# Changing a nanobody against a BrnT family toxin

The target is a BrnT family toxin from Rhodobacterales.

Target sequence: MRFSWDEAKREAVLAKHGIDFVDILPMFAGRLLVIPSHRDEPRWLAIGMVDGLEYAVVFTRRGDELRLISARRAKRNERRHYHAHEP

Starting nanobody, numbered sequentially along the chain: DVQLVESGGGLVQAGGSLGLSCAASGTISSSNAMGWYRQAPGKQREMVATSTRGGITYYADSAKGRFTISRDNAKNTVYLQMNSLKPEDTAVYYCNYRARTTVTNAKDYWGQGTQVTVSS

Structure prediction before any mutation:
Amino acid sequence: MRFSWDEAKREAVLAKHGIDFVDILPMFAGRLLVIPSHRDEPRWLAIGMVDGLEYAVVFTRRGDELRLISARRAKRNERRHYHAHEP
Amino acid sequence: DVQLVESGGGLVQAGGSLGLSCAASGTISSSNAMGWYRQAPGKQREMVATSTRGGITYYADSAKGRFTISRDNAKNTVYLQMNSLKPEDTAVYYCNYRARTTVTNAKDYWGQGTQVTVSS
């Protein structure tokens, strides 16, 4: 799986949330809960786990790659939703 | 501690190709990313490509379609194949090893850098 992002956005997210996009990539190797993020734009919210903690990542699709837009710790209701949909 | 041994680099004509290699040794974490950054004179160091231990990759927009990152996890070695090189690719290329304990707690290790010069 291949990823891309705007470097300035990576820096902004790191400054705001303490999360580097590089460190969140392993989330996409596990189970994801994917929800549409905007009704008017092809953006998605992925909720998944890295190192035992839940994260929320906004992304869009660009051909065969995912473009990361934002990353943060998952909120309490998002964590609950993620675990309620375990197979 | 992690030690990085880089190889490759050099002078190449525009349109040419060059391969970089970097081997990591020492205390190798189970959660790591390895990759390549570059720094041209007067510019900030920028990420070129990175790969997780599991093979998830990222490429900067300037590298897509021309550069390929790969890893040999048994040797803890990362490679960067650079094709269709342009003068704008001229920079010192640095190997990076990123050891992560949590998403918000990571440590970077850096190689000494190798010069890549692309002549027109």

All structures and binding outcomes here are computed predictions, and none comes from an experiment.

## R100H

The first candidate, R100H in CDR3, is predicted to weaken binding relative to the starting design, which serves as the reference. Binder R100 rests against target D23 and forms a salt bridge with target D51. With histidine, no reliable bound arrangement emerges. Histidine is shorter and mostly uncharged at neutral pH, so it is probably a poor partner for these acidic residues. The change is dropped.

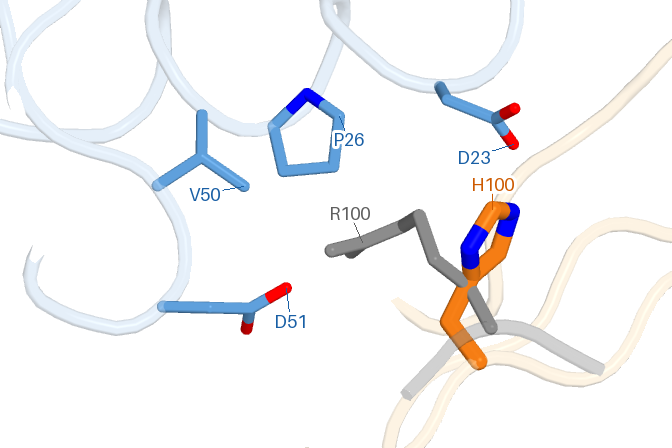
R100H laid onto the reference pose near target D23 and D51, with the old side chain in gray, the new one in orange and target residues in blue. Here and below, any dashes link polar atoms that lie close in one sampled model; the text follows the consensus of the predictions, so the two can differ.

## R98H

Making the same substitution two positions earlier, R98H, is predicted to weaken binding. In the reference, binder R98 forms salt bridges with target D20 and D23 and also lies against D23. The candidate cannot be placed on the target with confidence, plausibly because histidine lacks the reach and charge to engage both aspartates. R98 stays.

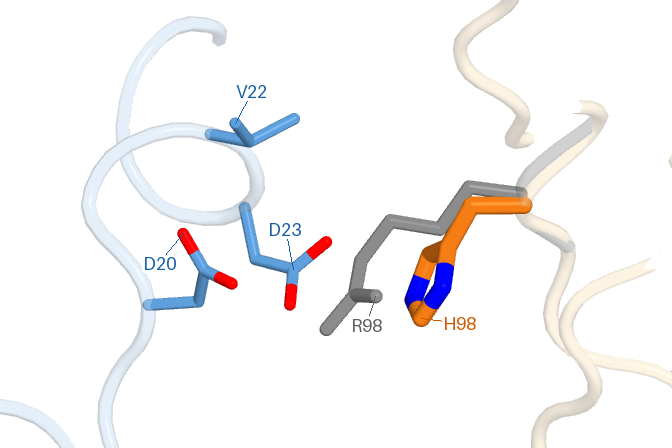
R98H overlaid on the reference pose, with target D20, V22 and D23.

## Y58E

In CDR2, Y58E weakens predicted binding. The binder's tyrosine lies against target S4 and W5 and makes a hydrogen bond to W5, whereas the glutamate candidate has no dependable pose. A charged group may be costly to tuck against the tryptophan, and target E7 nearby could repel it. The tyrosine is kept.

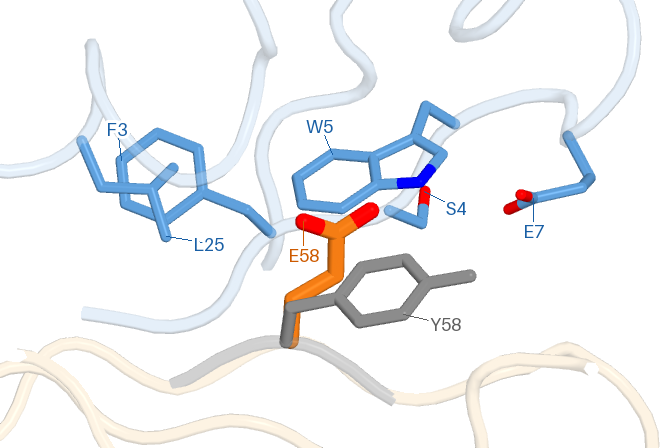
Y58E laid onto the reference pose, near target S4, W5 and E7.

## V103P

Weaker binding is predicted for V103P in CDR3. Binder V103 sits in a hydrophobic patch formed by target I19, I24, V50 and Y55, and with proline the model finds no convincing complex. Proline is also nonpolar, but its ring restricts the backbone and may stop the loop from presenting a side chain to this patch. The change is set aside.

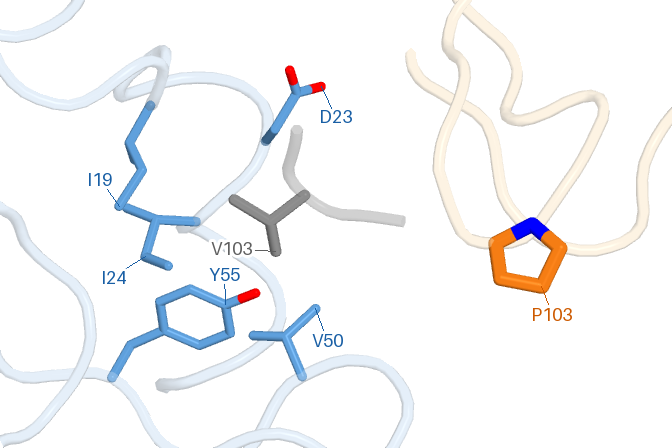
V103P overlaid on the reference pose, among target I19, I24, V50 and Y55.

## R100N

Asparagine at binder position 100, R100N, is predicted to weaken binding, and its placement on the target is uncertain. Asparagine can form hydrogen bonds but cannot replace arginine's salt bridge to target D51. Together with the histidine result, this suggests that the site favors length and positive charge over polarity alone. R100 remains.

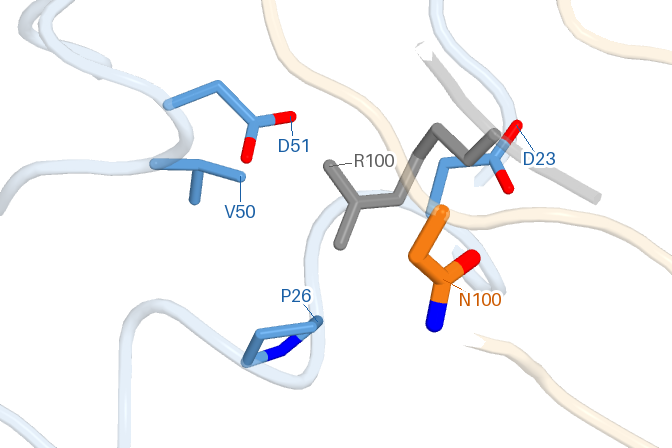
R100N laid onto the reference pose, near target D23 and D51.

## T101S

The CDR3 change T101S leaves predicted binding about the same. Threonine and serine both only graze target D51, so the missing methyl group probably had little to do. Elsewhere, binder I56 gains contact with target A29, while binder D61 loses its salt bridge to target R67. The reference is unchanged.

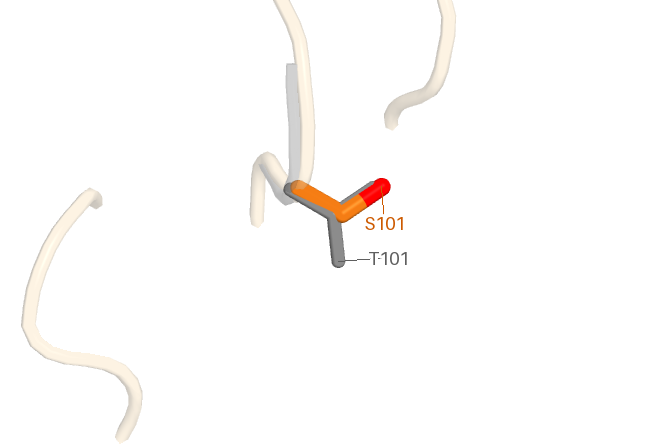
T101S, with no target residue close enough to be drawn.

## A106R

A106R, also in CDR3, is predicted to strengthen binding. The binder's alanine hardly reaches target D23. Arginine forms a salt bridge with it and adds a hydrogen bond to the backbone of target G18. These links likely explain the gain, and appear to outweigh a new close approach between the positive charges of binder R98 and target R10. This candidate becomes the reference.

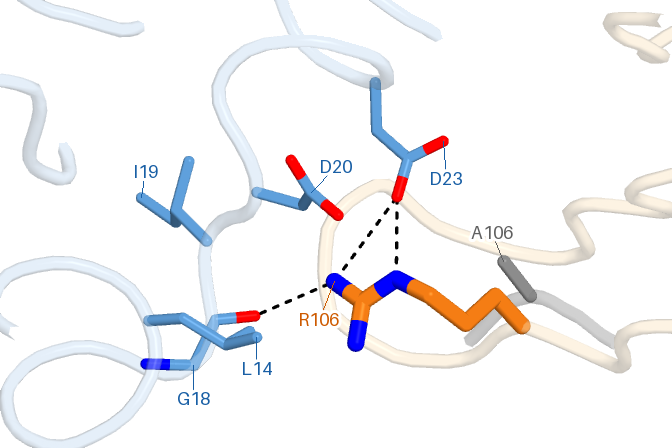
A106R beside target G18, I19, D20 and D23.

## V103I

With V103I, binding is predicted to hold roughly steady. Isoleucine keeps valine's contacts with target I19, I24, V50 and Y55 and also touches target D23. The patch seems to have room for another carbon, but a nonpolar contact with aspartate probably offers little. The reference keeps valine.

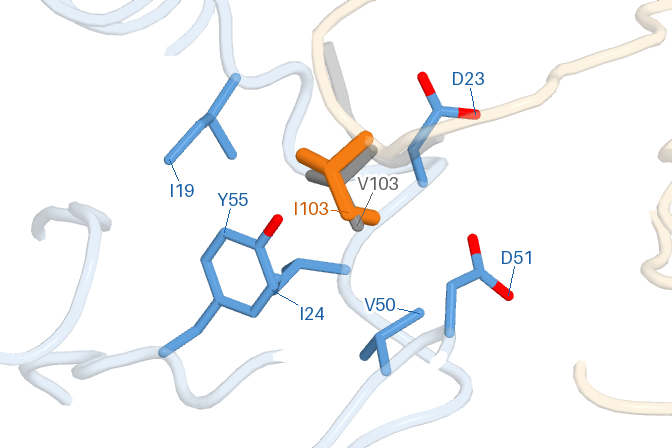
V103I among target I19, D23, I24, V50 and Y55.

## T104N

T104N in CDR3 makes little difference to predicted binding. The binder's threonine rests on target G18, while asparagine makes hydrogen bonds to the backbone of target H17 and G18. Binder I56 also gains contact with target P26. The new hydrogen bonds may merely replace bonds to water, and the change is not carried forward.

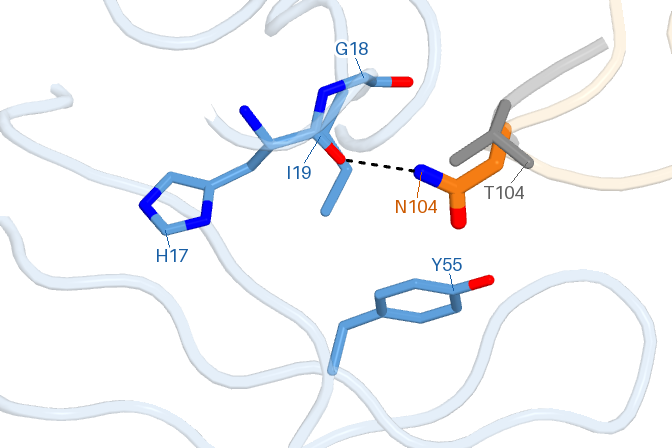
T104N near target H17 and G18.

## R98I

R98I is predicted to weaken binding greatly. Isoleucine removes the positive charge near target R10, but it cannot form arginine's salt bridges to target D20 and D23, and no credible pose results. As with histidine, losing those bridges seems to cost far more than any relief from repulsion. Binder R98 is retained.

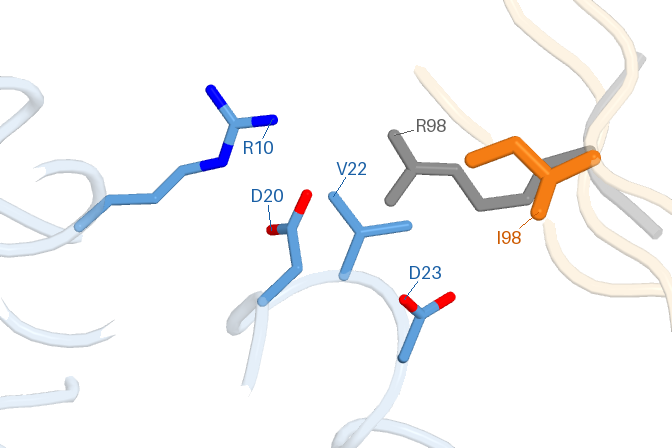
R98I overlaid on the reference pose, near target R10, D20 and D23.

## R106Y

Predicted binding weakens sharply with R106Y. Binder R106 links the backbone of target G18 to the side chain of target D23, while the tyrosine candidate has no well-defined pose. A neutral, rigid ring cannot supply the salt bridge and may fit poorly beside this target loop. Arginine stays.

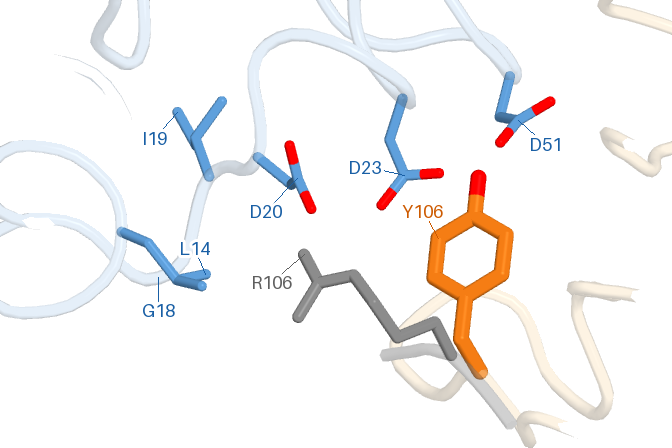
R106Y laid onto the reference pose, near target G18, D20 and D23.

## Y58W

For Y58W, the prediction is essentially unchanged binding. Tryptophan lies against target S4 and W5, just as the binder's tyrosine does in the reference. The surface seems to accept the larger ring without rewarding it, and Y58 is kept.

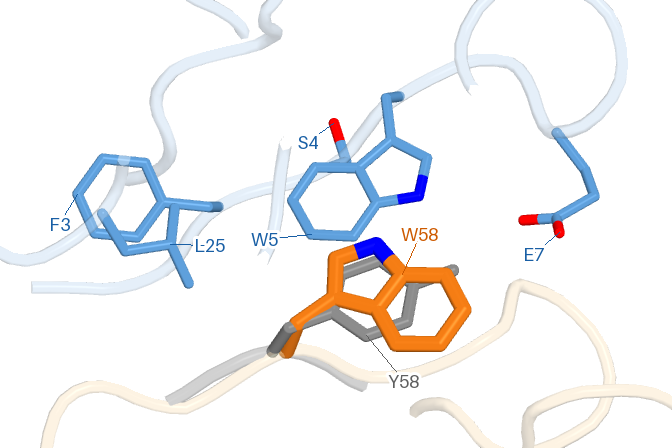
Y58W beside target S4 and W5.

## R106V

The candidate R106V is predicted to weaken binding by a wide margin and yields no trustworthy pose. Valine's side chain can make neither the salt bridge to target D23 nor the hydrogen bond to target G18. The original alanine lacked both and still supported a complex, so valine's branched shape may carry a further cost. The change is discarded.

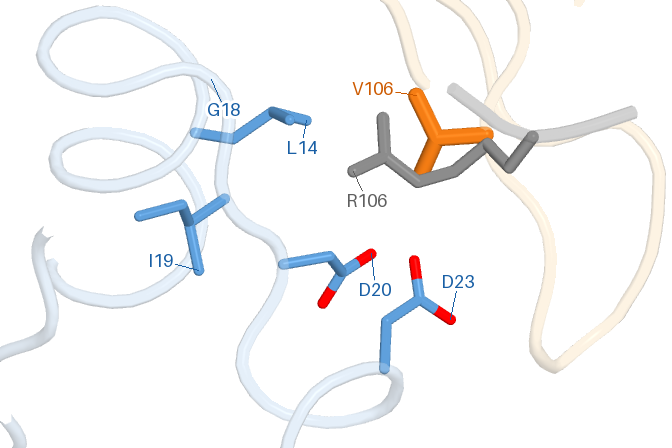
R106V near target G18, D20 and D23.

## T57I

In CDR2, T57I is predicted to strengthen binding. The binder's threonine brushes target M1, R2 and F3, and isoleucine brushes only M1 and F3. Binder R98 regains packing against target D23, while binder Y58 loses it against target S4. These contacts do not clearly explain the gain, although isoleucine may suit an extended backbone beside the target's first strand. The candidate is the new reference.

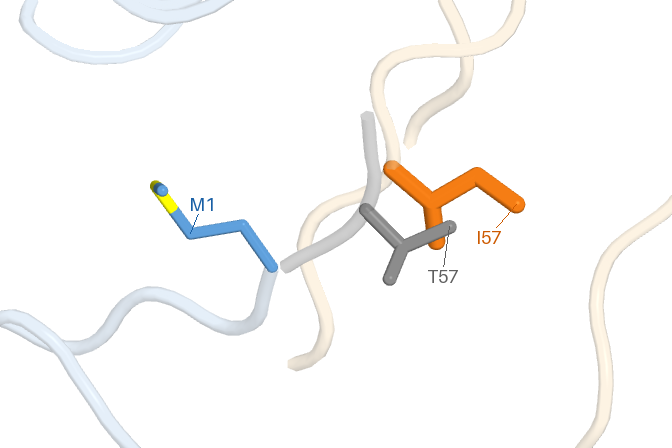
T57I next to target M1.

## G55D

Stronger binding is predicted for G55D in CDR2. The binder's glycine has no steady target contact, whereas aspartate forms a backbone-to-backbone hydrogen bond with target M1. Binder I57 now makes backbone hydrogen bonds to target M1 and F3, as T57 did at the start, and binder Y58 meets target S4 again. Packing is lost between binder T50 and target V22, and between binder R98 and target D23.

The new bonds involve the main chain, so aspartate may act indirectly, by favoring a loop shape that pairs with the target strand. This candidate becomes the reference.

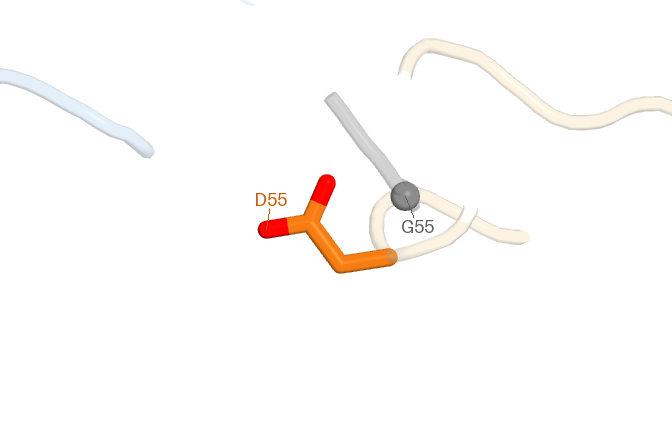
G55D, with the previous binder laid onto the new pose and no target residue close enough to be drawn.

## Y58V

Y58V is predicted to weaken binding. The binder's tyrosine covers target S4 and W5, while valine touches F3 and W5. Binder M47 trades its contact with target V22 for one with W5, and binder T104 loses contact with target G18. The short, branched side chain may cover this surface less well and let the binder shift. The reference stands.

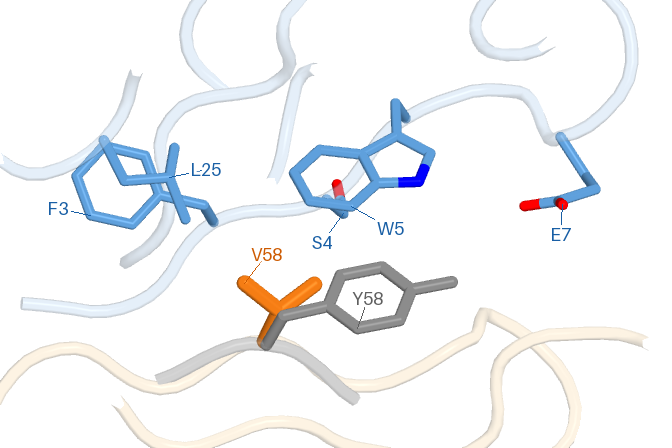
Y58V near target F3, S4 and W5.

## Y58K

A large weakening of binding is predicted for Y58K. Lysine exchanges tyrosine's contact with target S4 for one with F3, keeps the contact with W5, and forms a salt bridge to target E7. The contacts alone do not explain the loss. Since glutamate also fares poorly here, either charge may be unfavorable against this aromatic surface, even with a partner nearby. The change is not kept.

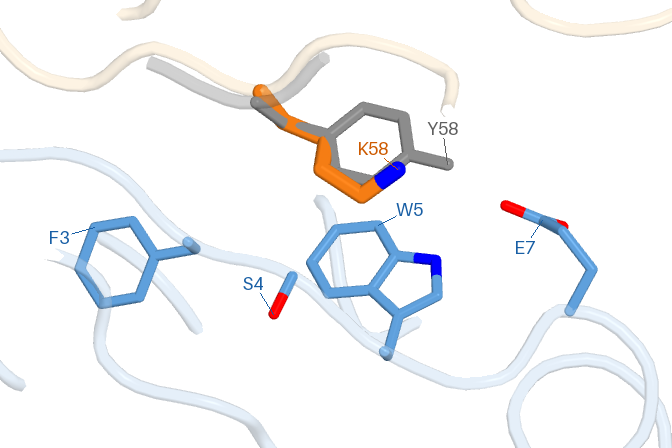
Y58K with target F3, S4, W5 and E7.

## Y58Q

Y58Q neither strengthens nor weakens predicted binding appreciably. Glutamine rests on target F3 and W5 in place of tyrosine's S4 and W5, and binder M47 gains contact with W5. A ring is therefore not essential in these models. Glutamine is longer than valine and lacks the charge of glutamate or lysine, which may be why it is tolerated. Y58 stays.

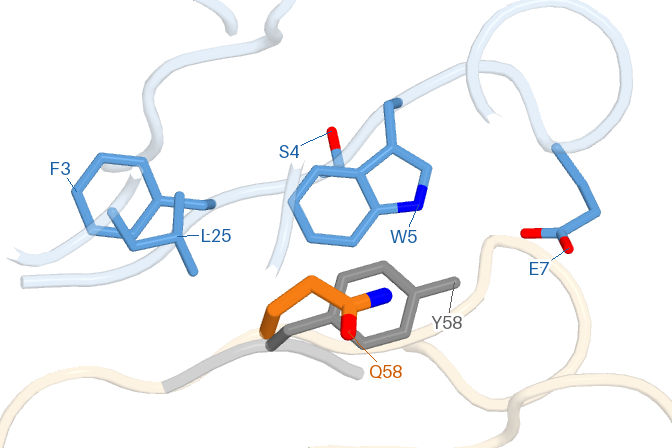
Y58Q near target F3, S4 and W5.

## The final design

The best design carries A106R, T57I and G55D. It is predicted to bind far more strongly than the starting nanobody, with a confidently modelled interface.

Final sequence: DVQLVESGGGLVQAGGSLGLSCAASGTISSSNAMGWYRQAPGKQREMVATSTRGDIIYYADSAKGRFTISRDNAKNTVYLQMNSLKPEDTAVYYCNYRARTTVTNRKDYWGQGTQVTVSS

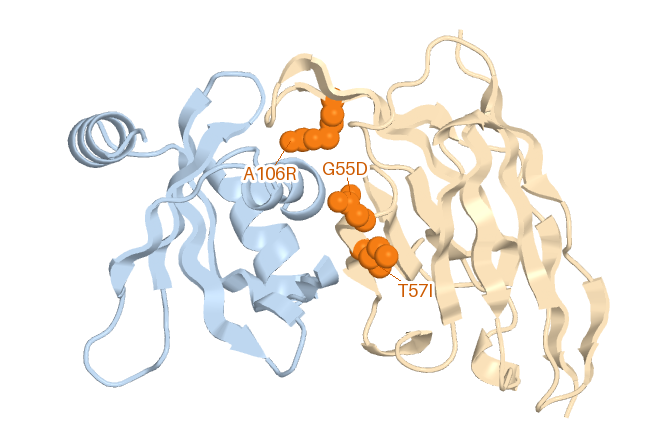
The final complex, with the target in pale blue, the binder in pale orange and the side chains that differ from the start as orange spheres.

## What this target wants from a binder

The predictions favor long, positive side chains in CDR3 facing the target's aspartates. Binder R98 pairs with target D20 and D23, R100 with D51, and R106 with D23 and the G18 backbone. Every tested replacement of these arginines weakens predicted binding. Binder position 103 suits valine or isoleucine against target I19, I24, V50 and Y55, while proline is best avoided.

In CDR2, the models favor backbone pairing with target M1 and F3 through binder D55 and I57, with I56 resting on target F3 and L25. Binder position 58 prefers a sizeable neutral side chain against target W5. Tyrosine, tryptophan and glutamine are tolerated, while valine, glutamate and especially lysine are disfavored.

The framework adds untested contacts, from binder M47 to target R10 and V22 and from binder K64 to target E65. The changes tried at binder positions 101 and 104 have little predicted effect, so the predictions favor preserving the arginines, the hydrophobic contacts and the strand pairing first.